# Designing a minibinder against FliJ

The target is the flagellar protein FliJ from Chromohalobacter.

Target sequence: MNARSPLSTLKELAQETCDQAAQSVGHSRRSLQETQQRLDQLLNYRHEYRQRLDKSMEKGIEPANWHNYQQFLASLDQAIASQRKVLNDQQRQLDRQQETWQGERRKLNTYDTLVSRREQVEQKRATRREQQLFDEMSARMSRRQKNDRGLDVTSTDTTHSNNRF

Starting binder sequence: MSREVRRIMRELLRLAERLVREISGGSRGFQEELKKFQKALDKNDDDDIDDNDLLLALASLIMQMFDVIIAEEEEEEE

Modelled complex:
């Protein structure tokens, strides 16, 4: 049935395109999750590092590495900013891909509906043909029974005598 | 974006090299790990390991170096 119809061909193509769009959304979601996890880790490192610095300063330990401590904080802040930008770009891309996927899904649903309607029309036509064939066979059997009684009546006399049948 | 992450990693590597010189004992393991990061940064922009994951690993290593330096400073003061 699907292989015989242009609607079935369009449905198959729409299904493939919808599946490809879904795959793209899935890949983008995983990439976004990975970026979020990296950002969370960087934020945790910054928090832990800040706490370590505060404790060291409270103890009065001379910061012989003051420049190094500040440079690490600056590098962490730069990394956090970089990951936030990547995350924002990934979210925009995911939003666009989700819109594309939803559009392809709507196309697929439309072709599903059209294929289903065509199948319903074909089933109704098949049912009517079966009814007509049944009615025709019943009419033919009635004519054959009448003709057989008419042949008997013709052999013995008129149709009236058969009813006298 | 990859260029910015690699710039940050080069800055962190320079910092790590300075920190290794501050460690009095047991710096050999840190030196060997830094060589691995340098090779990864030099060899290929798109190898098996993502640049962002390398950045996290390097940041973790530097935090470990600070832990050692702080512990050594506390022992010297006592």
């Amino acid at each position: 049935m699907n292989a015989r119809s242009p609607l079935s061909t369009l449905k198959e193509l729409a299904q493939e395109t919808c599946d490809q769009a879904a795959q793209s959304v899935g890949h983008s979601r995983r990439s976004l999750q990975e970026t979020q996890q990296r950002l969370d880790q960087l934020l945790n490192y910054r928090h832990e590092y800040r706490q370590r610095l505060d404790k060291s300063m409270e103890k009065g330990i001379e910061p012989a590495n003051w420049h190094n401590y500040q440079q690490f904080l600056a590098s962490l802040d730069q990394a956090i900013a970089s990951q936030r930008k990547v995350l924002n770009d990934q979210q925009r891309q995911l939003d666009r891909q989700q819109e594309t996927w939803q559009g392809e899904r709507r196309k697929l649903n439309t072709y599903d509906t059209l294929v289903s309607r065509r199948e319903q029309v074909e089933q109704k036509r098949a049912t009517r043909r079966e009814q007509q064939l049944f009615d025709e066979m019943s009419a033919r059997m009635s004519r054959r029974q009448k003709n057989d009684r008419g042949l008997d009546v013709t052999s013995t006399d008129t149709t009236h005598s058969n009813n006298r049948f | 974006m990859s260029r910015e992450v690699r710039r940050i990693m080069r800055e962190l590597l320079r910092l790590a090299e300075r920190l290794v010189r501050e460690i009095s004992g047991g710096s050999r393991g840190f030196q060997e790990e830094l060589k691995k990061f340098q090779k990864a940064l030099d060899k290929n922009d798109d190898d098996d390991i993502d640049d962002n994951d390398l950045l996290l690993a390097l940041a973790s290593l530097i935090m470990q170096m600070f832990d050692v330096i702080i512990a050594e400073e506390e022992e010297e003061e006592e």

All structures and binding effects described here are computed predictions, and none is an experimental result.

## Helix 3 and the target's aromatic patch

Step 1 makes L55→K, A59→L, F66→Q and D67→N in binder helix 3. The modelled interaction gets much weaker than in the starting design, which remains the reference, meaning the best design so far. Binder F66 normally nestles among target Y49, N68, Y69 and F72, while binder D67 forms a salt bridge with target R52. The substitutions remove both the ring and the charge, and add bulk beside target Y45 and F72. Any of these could contribute, but the variant cannot be placed reliably on the target.

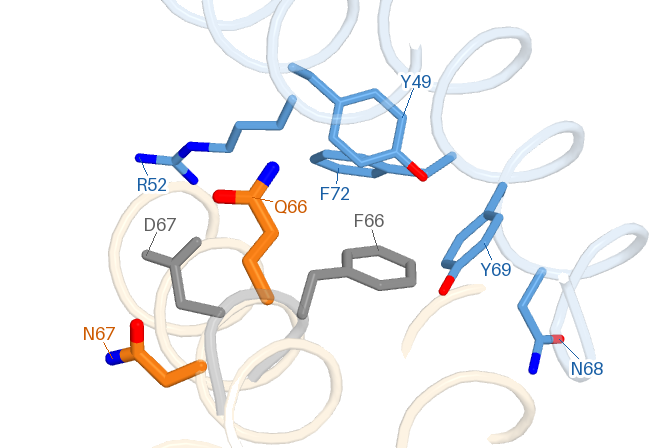
F66→Q and D67→N are laid onto the starting pose near target Y49, R52, Y69 and F72, with old side chains gray, new ones orange and target residues blue. Only one of the repeated predictions is pictured each time, with dashes for its possible hydrogen bonds; the description keeps to bonds found in a majority of the models.

Step 2 pairs L56→I with M63→R and is predicted to be beneficial. Binder R63 keeps the methionine's packing against target Y49 and F72, reaches Y45 as well, and adds a salt bridge to E48 and a backbone hydrogen bond with Y49. Arginine plausibly suits this site because its long stem can lie against rings while its tip meets an acid. Binder I56 holds target R38 and L42 but gives up Q41 and Y45.

Elsewhere, binder E11 gains a hydrogen bond to target Q78 and binder L55 meets target A79. The salt bridges from binder D50 and E74 disappear, as does packing by binder S60. Neither substitution can be credited alone, and both enter the new reference.

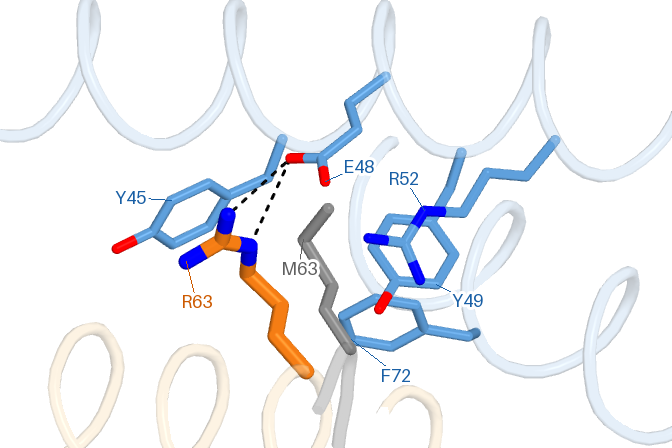
M63→R is shown with target Y45, E48, Y49, R52 and F72.

## Helices 1 and 3 along the target face

Step 3 combines L15→T, D53→E, I56→N and E73→Q, for a large predicted loss. In the reference, L15 of binder helix 1 rests against target N68, Q71 and F72, and binder I56 covers target R38 and L42. Threonine and asparagine offer less nonpolar surface, a possible reason why no dependable complex emerges. The other substitutions alter the partners of target R38 and N65, so the cause may be shared.

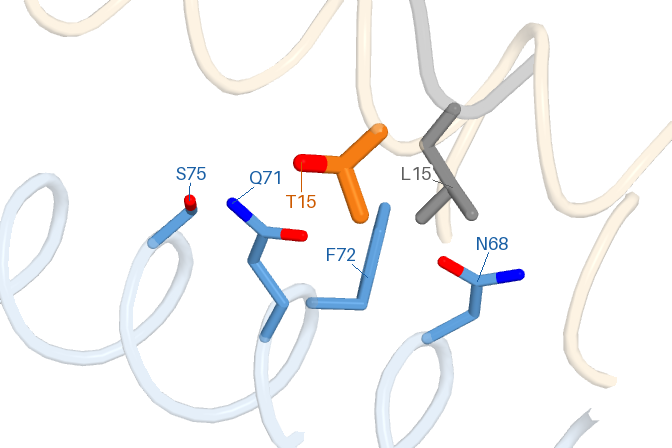
L15→T appears beside target N68, Q71, F72 and S75.

With E4→T, R18→Y, I56→T and R63→S, the design in step 4 is expected to be a far weaker binder. Its position on the target is uncertain, but serine looks too short to replace binder R63 across the target's rings and out to E48. Also removed is binder R18, which hydrogen-bonds to target N68 and Q71, and threonine brings a smaller, more polar group to the site by target L42.

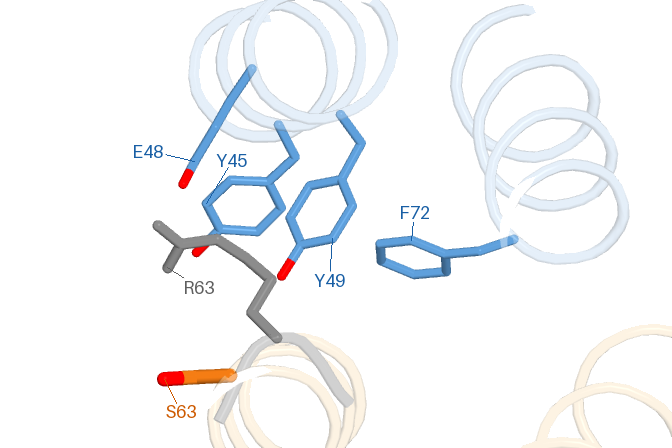
R63→S is overlaid on the reference pose with target Y45, E48, Y49 and F72.

Step 5 introduces V5→S, L12→N, D50→E and F66→L, and the modelled interface deteriorates sharply. Binder V5 and D50 only graze the target in the reference, whereas binder L12 and F66 both press against target F72. A polar residue at 12 and a smaller one at 66 may leave that ring poorly covered, though there is no trustworthy bound structure to confirm it.

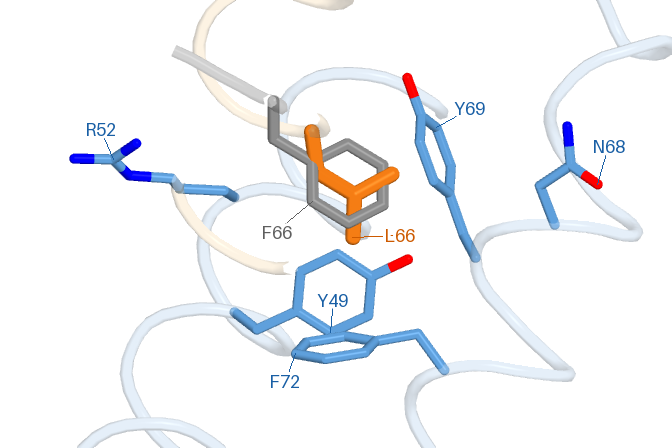
F66→L is drawn among target Y49, R52, N68, Y69 and F72.

In step 6, I56→M with S60→E is predicted to be neutral. Binder M56 retains target R38 and L42 and extends to Q41. Binder E60 hydrogen-bonds to target Y45, which the serine hardly reaches, while binder L55 loses its packing on target A79. New contacts need not bring a net benefit, and the step 2 design stays the reference.

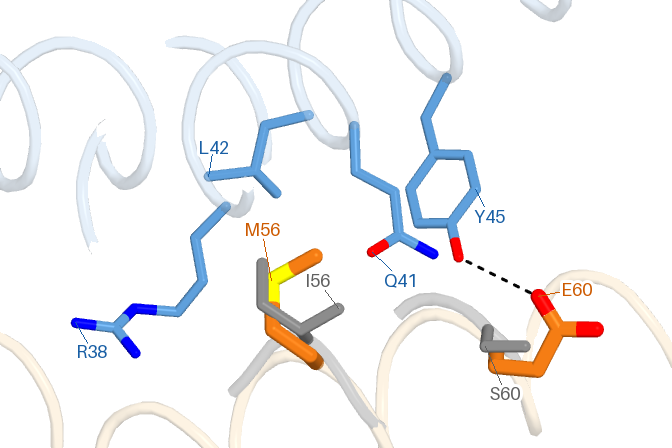
I56→M and S60→E are shown with target R38, Q41, L42 and Y45.

Step 7 makes I8→V, L19→Y, L55→I and R63→H, and the modelled interaction gets much weaker. The variant has no well-defined placement. Histidine is shorter than arginine and mostly uncharged, so it probably cannot keep the salt bridge to target E48. The accompanying substitutions reshape side chains that lie against target N68, Q78 and A79, and could matter too.

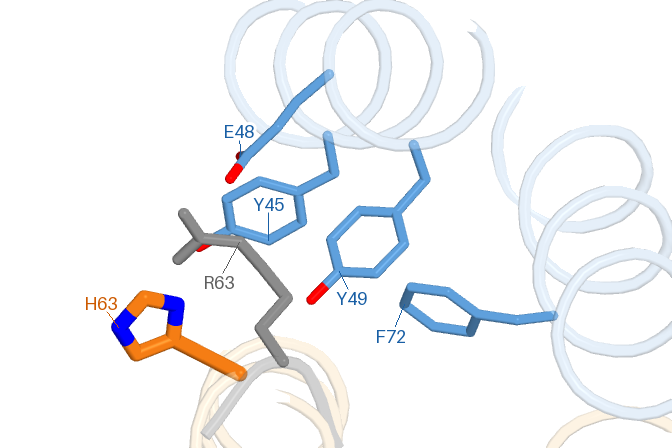
R63→H is superimposed on the reference pose beside target Y45, E48, Y49 and F72.

The set in step 8, E4→Q, D53→E, I62→F and R63→E, is predicted to be strongly deleterious. Reversing the charge at binder position 63 would put an acid near target E48, inviting repulsion. Binder I62 already contacts target F72, so phenylalanine might crowd that spot. Both readings rest on the reference, because the variant's own binding geometry is unresolved.

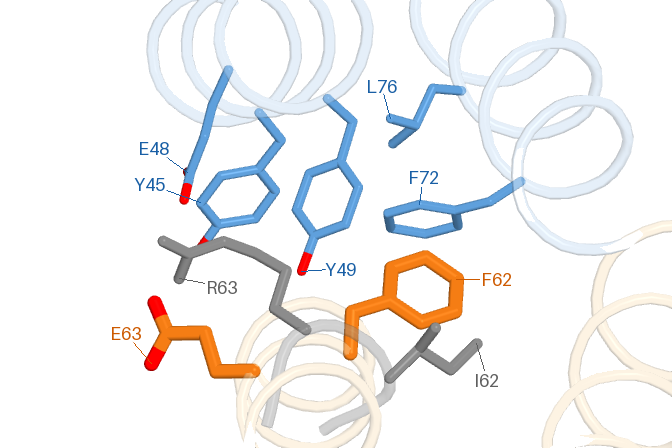
R63→E and I62→F are laid onto the reference pose with target Y45, E48, Y49, F72 and L76.

## The target stretch from N68 to A79

Step 9 tries L15→P and I56→A, giving a large predicted loss. No credible bound arrangement is found. Proline lacks the backbone NH that a helix uses for hydrogen bonding, so it may distort helix 1 besides removing the leucine that covers target F72. Alanine, meanwhile, leaves little side chain to reach target R38 and L42.

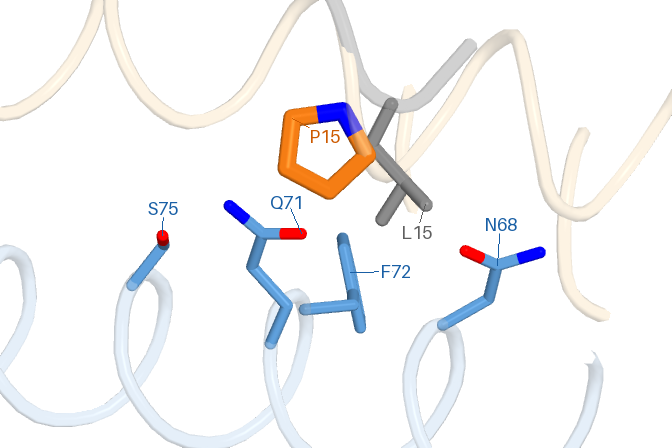
L15→P is shown next to target N68, Q71, F72 and S75.

After E11→I and L12→A in step 10, the modelled interface deteriorates severely. Isoleucine cannot reproduce the hydrogen bond from binder E11 to target Q78, and alanine would probably leave a gap where binder L12 meets target F72 and S75. The new contacts cannot be read with confidence, but adding a nonpolar side chain while trimming its neighbour is apparently no even trade.

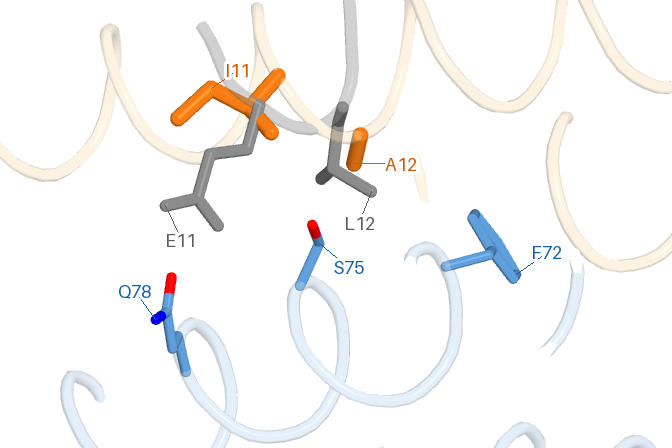
L12→A and E11→I appear with target F72, S75 and Q78.

Step 11, with R7→Q and I62→Q, is expected to give a much weaker binder. Glutamine could in principle replace the hydrogen bond from binder R7 to target Q78, although its reach is shorter. At binder position 62 it would set a polar amide against target F72, which seems the greater liability. The pair is not separated, however, and the variant's docking is unreliable.

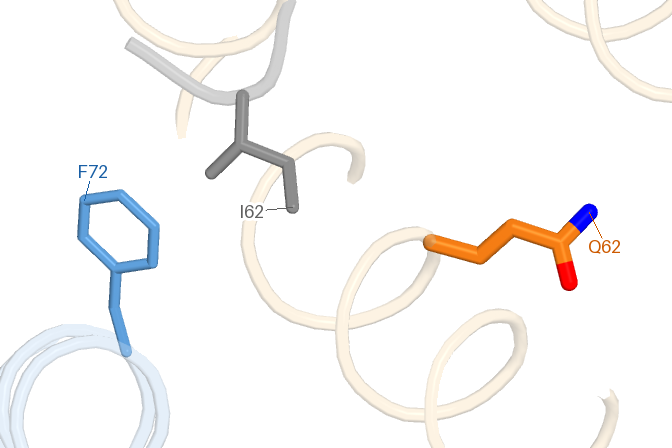
I62→Q is overlaid on the reference pose beside target F72.

In step 12, I8→F and I62→T bring another large predicted loss. Binder I8 fits against target Q78 and A79, where a rigid ring may be too bulky. Threonine keeps the branched shape of binder I62 but offers target F72 less hydrocarbon. Without a convincing model of the complex, crowding and underpacking both remain possible.

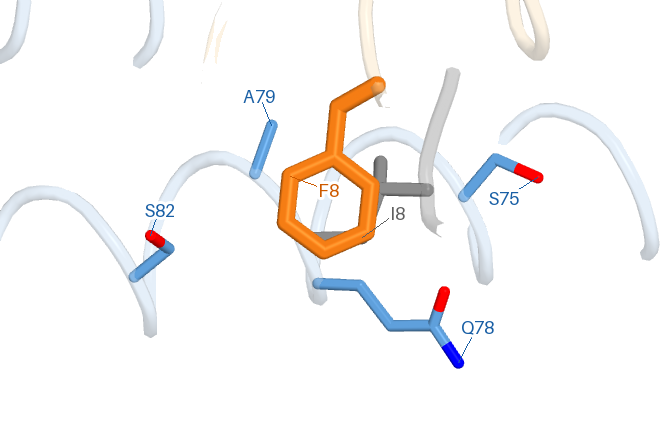
I8→F is drawn with target S75, Q78, A79 and S82.

## The rim near target E62 and the face around Y45

Step 13 makes S60→A and E73→Y, and the modelled interaction gets far weaker. Binder A60 now lies against target Y45, while binder Y73 trades the glutamate's hydrogen bond to target N65 for a glancing touch on I61. Binder E11, L15 and A59 lose contact with target Q78, Q71 and Y45, respectively. Binder R63 sits near the like-charged target R52, and binder D50 regains its salt bridge to target R38. These scattered changes do not clearly explain so large an effect.

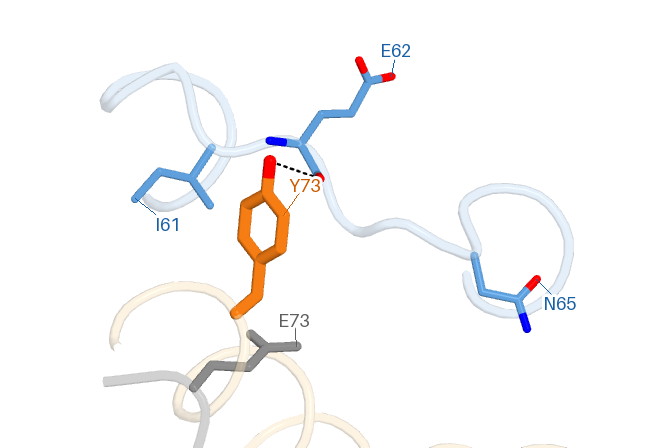
E73→Y is shown near target I61, E62 and N65.

Step 14 combines L19→Y with E73→L and is predicted to be highly deleterious. Binder L19 leans on target N68, where tyrosine may fit poorly, and a leucine side chain at 73 cannot hydrogen-bond to target N65. The variant's orientation is too uncertain to tell which matters more. The reference is still the step 2 design.

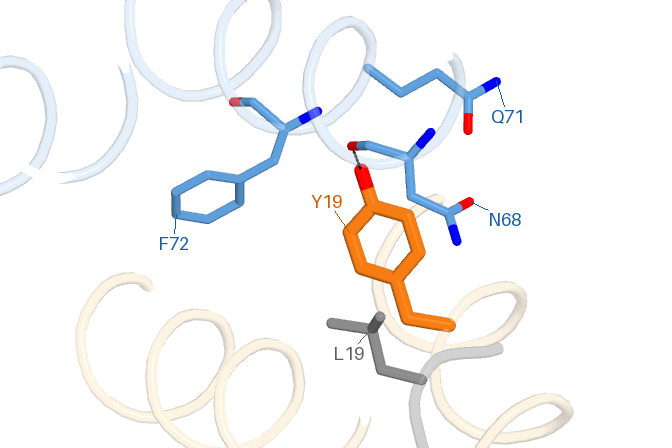
L19→Y appears alongside target N68, Q71 and F72.

Step 15 introduces E22→R, I56→M, A59→V and I70→D, and the modelled interface improves. At binder position 22, a hydrogen bond to target N68 gives way to a salt bridge with target E62. Where isoleucine only skims target R52 and Y69, binder D70 makes a salt bridge with the first and a hydrogen bond with the second. Binder V59 reaches target F72 as well as Y45, and binder M56 adds target Q41.

Elsewhere, binder M1 settles against target V86, binder R63 nears target R52, and binder D53, L55 and E73 lose their contacts with target R38, A79 and N65. Better charge pairing and fuller packing plausibly outweigh the costs, but no substitution is isolated, and M56 also appears in the neutral step 6. All four pass into the new reference.

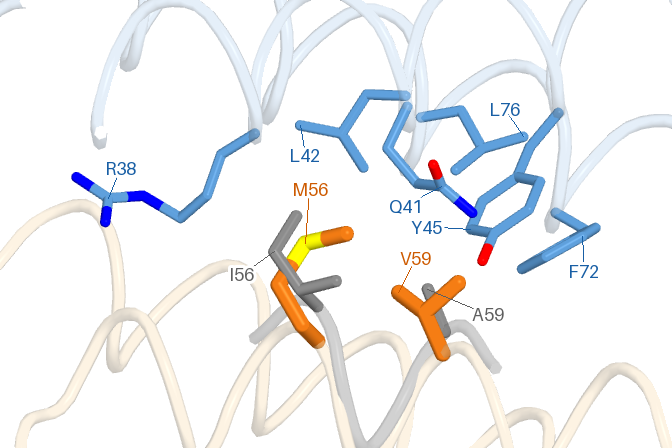
I56→M and A59→V are shown with target R38, Q41, L42, Y45, F72 and L76.

Step 16 applies R18→Y, M56→Y, R63→G and E73→G, with a large predicted loss. Binder G63 has only a backbone hydrogen bond to target Y49, without the arginine's ring packing or salt bridge, and glycines at 63 and 73 may loosen helix 3. Binder Y18 touches target N68 but lacks the hydrogen bonds to N68 and Q71. Binder Y56 keeps target Q41 while exchanging R38 and L42 for Y45, and binder F66 loses target Y49. Renewed salt bridges from binder D50 and D53 to target R38 appear insufficient to compensate.

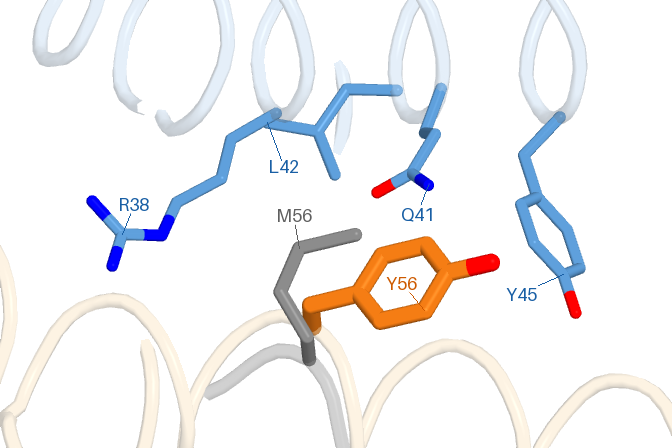
M56→Y is drawn beside target R38, Q41, L42 and Y45.

## The interface as a whole

The best design is the one from step 15, which is expected to be a stronger binder than the start. It differs from the starting sequence by E22→R, L56→M, A59→V, M63→R and I70→D.

Final binder sequence: MSREVRRIMRELLRLAERLVRRISGGSRGFQEELKKFQKALDKNDDDDIDDNDLLMALVSLIRQMFDVIDAEEEEEEE

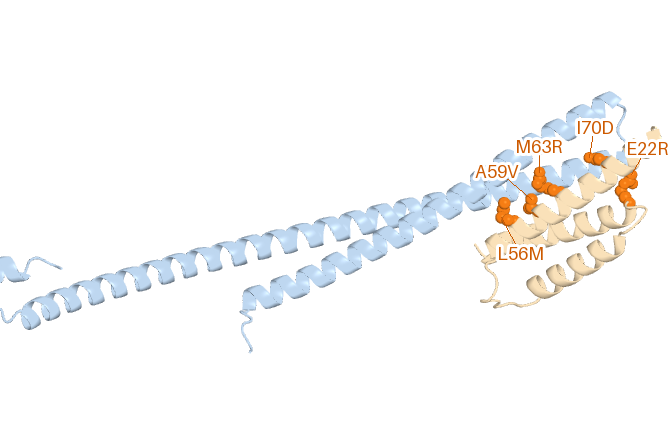
The final complex shows the target in pale blue and the binder in pale orange, with side chains that differ from the start as orange spheres.

The predictions favor a nonpolar cluster around target F72, supplied by binder L12, L15, V59, I62 and the aromatic F66. Medium-sized nonpolar side chains extend it, with binder I8 against target A79, binder L19 against target N68, and methionine or isoleucine at binder position 56 against target R38 and L42. At binder position 63 they favor arginine, which both packs on the target's rings and pairs with its E48.

Around this core, the favored design matches polar partners. Binder R22 meets target E62, and binder D67 and D70 meet target R52. Binder R18 hydrogen-bonds to target N68 and Q71, as do binder R7 and E11 to target Q78.

The predictions disfavor combinations that shrink the core residues or make them polar, shorten or reverse the charge of binder R63, put proline or glycine in the helices, or add aromatic rings at binder positions 8, 18, 19, 56, 62 or 73. Because every step changes several residues, these preferences are firmer as a pattern than at any single position.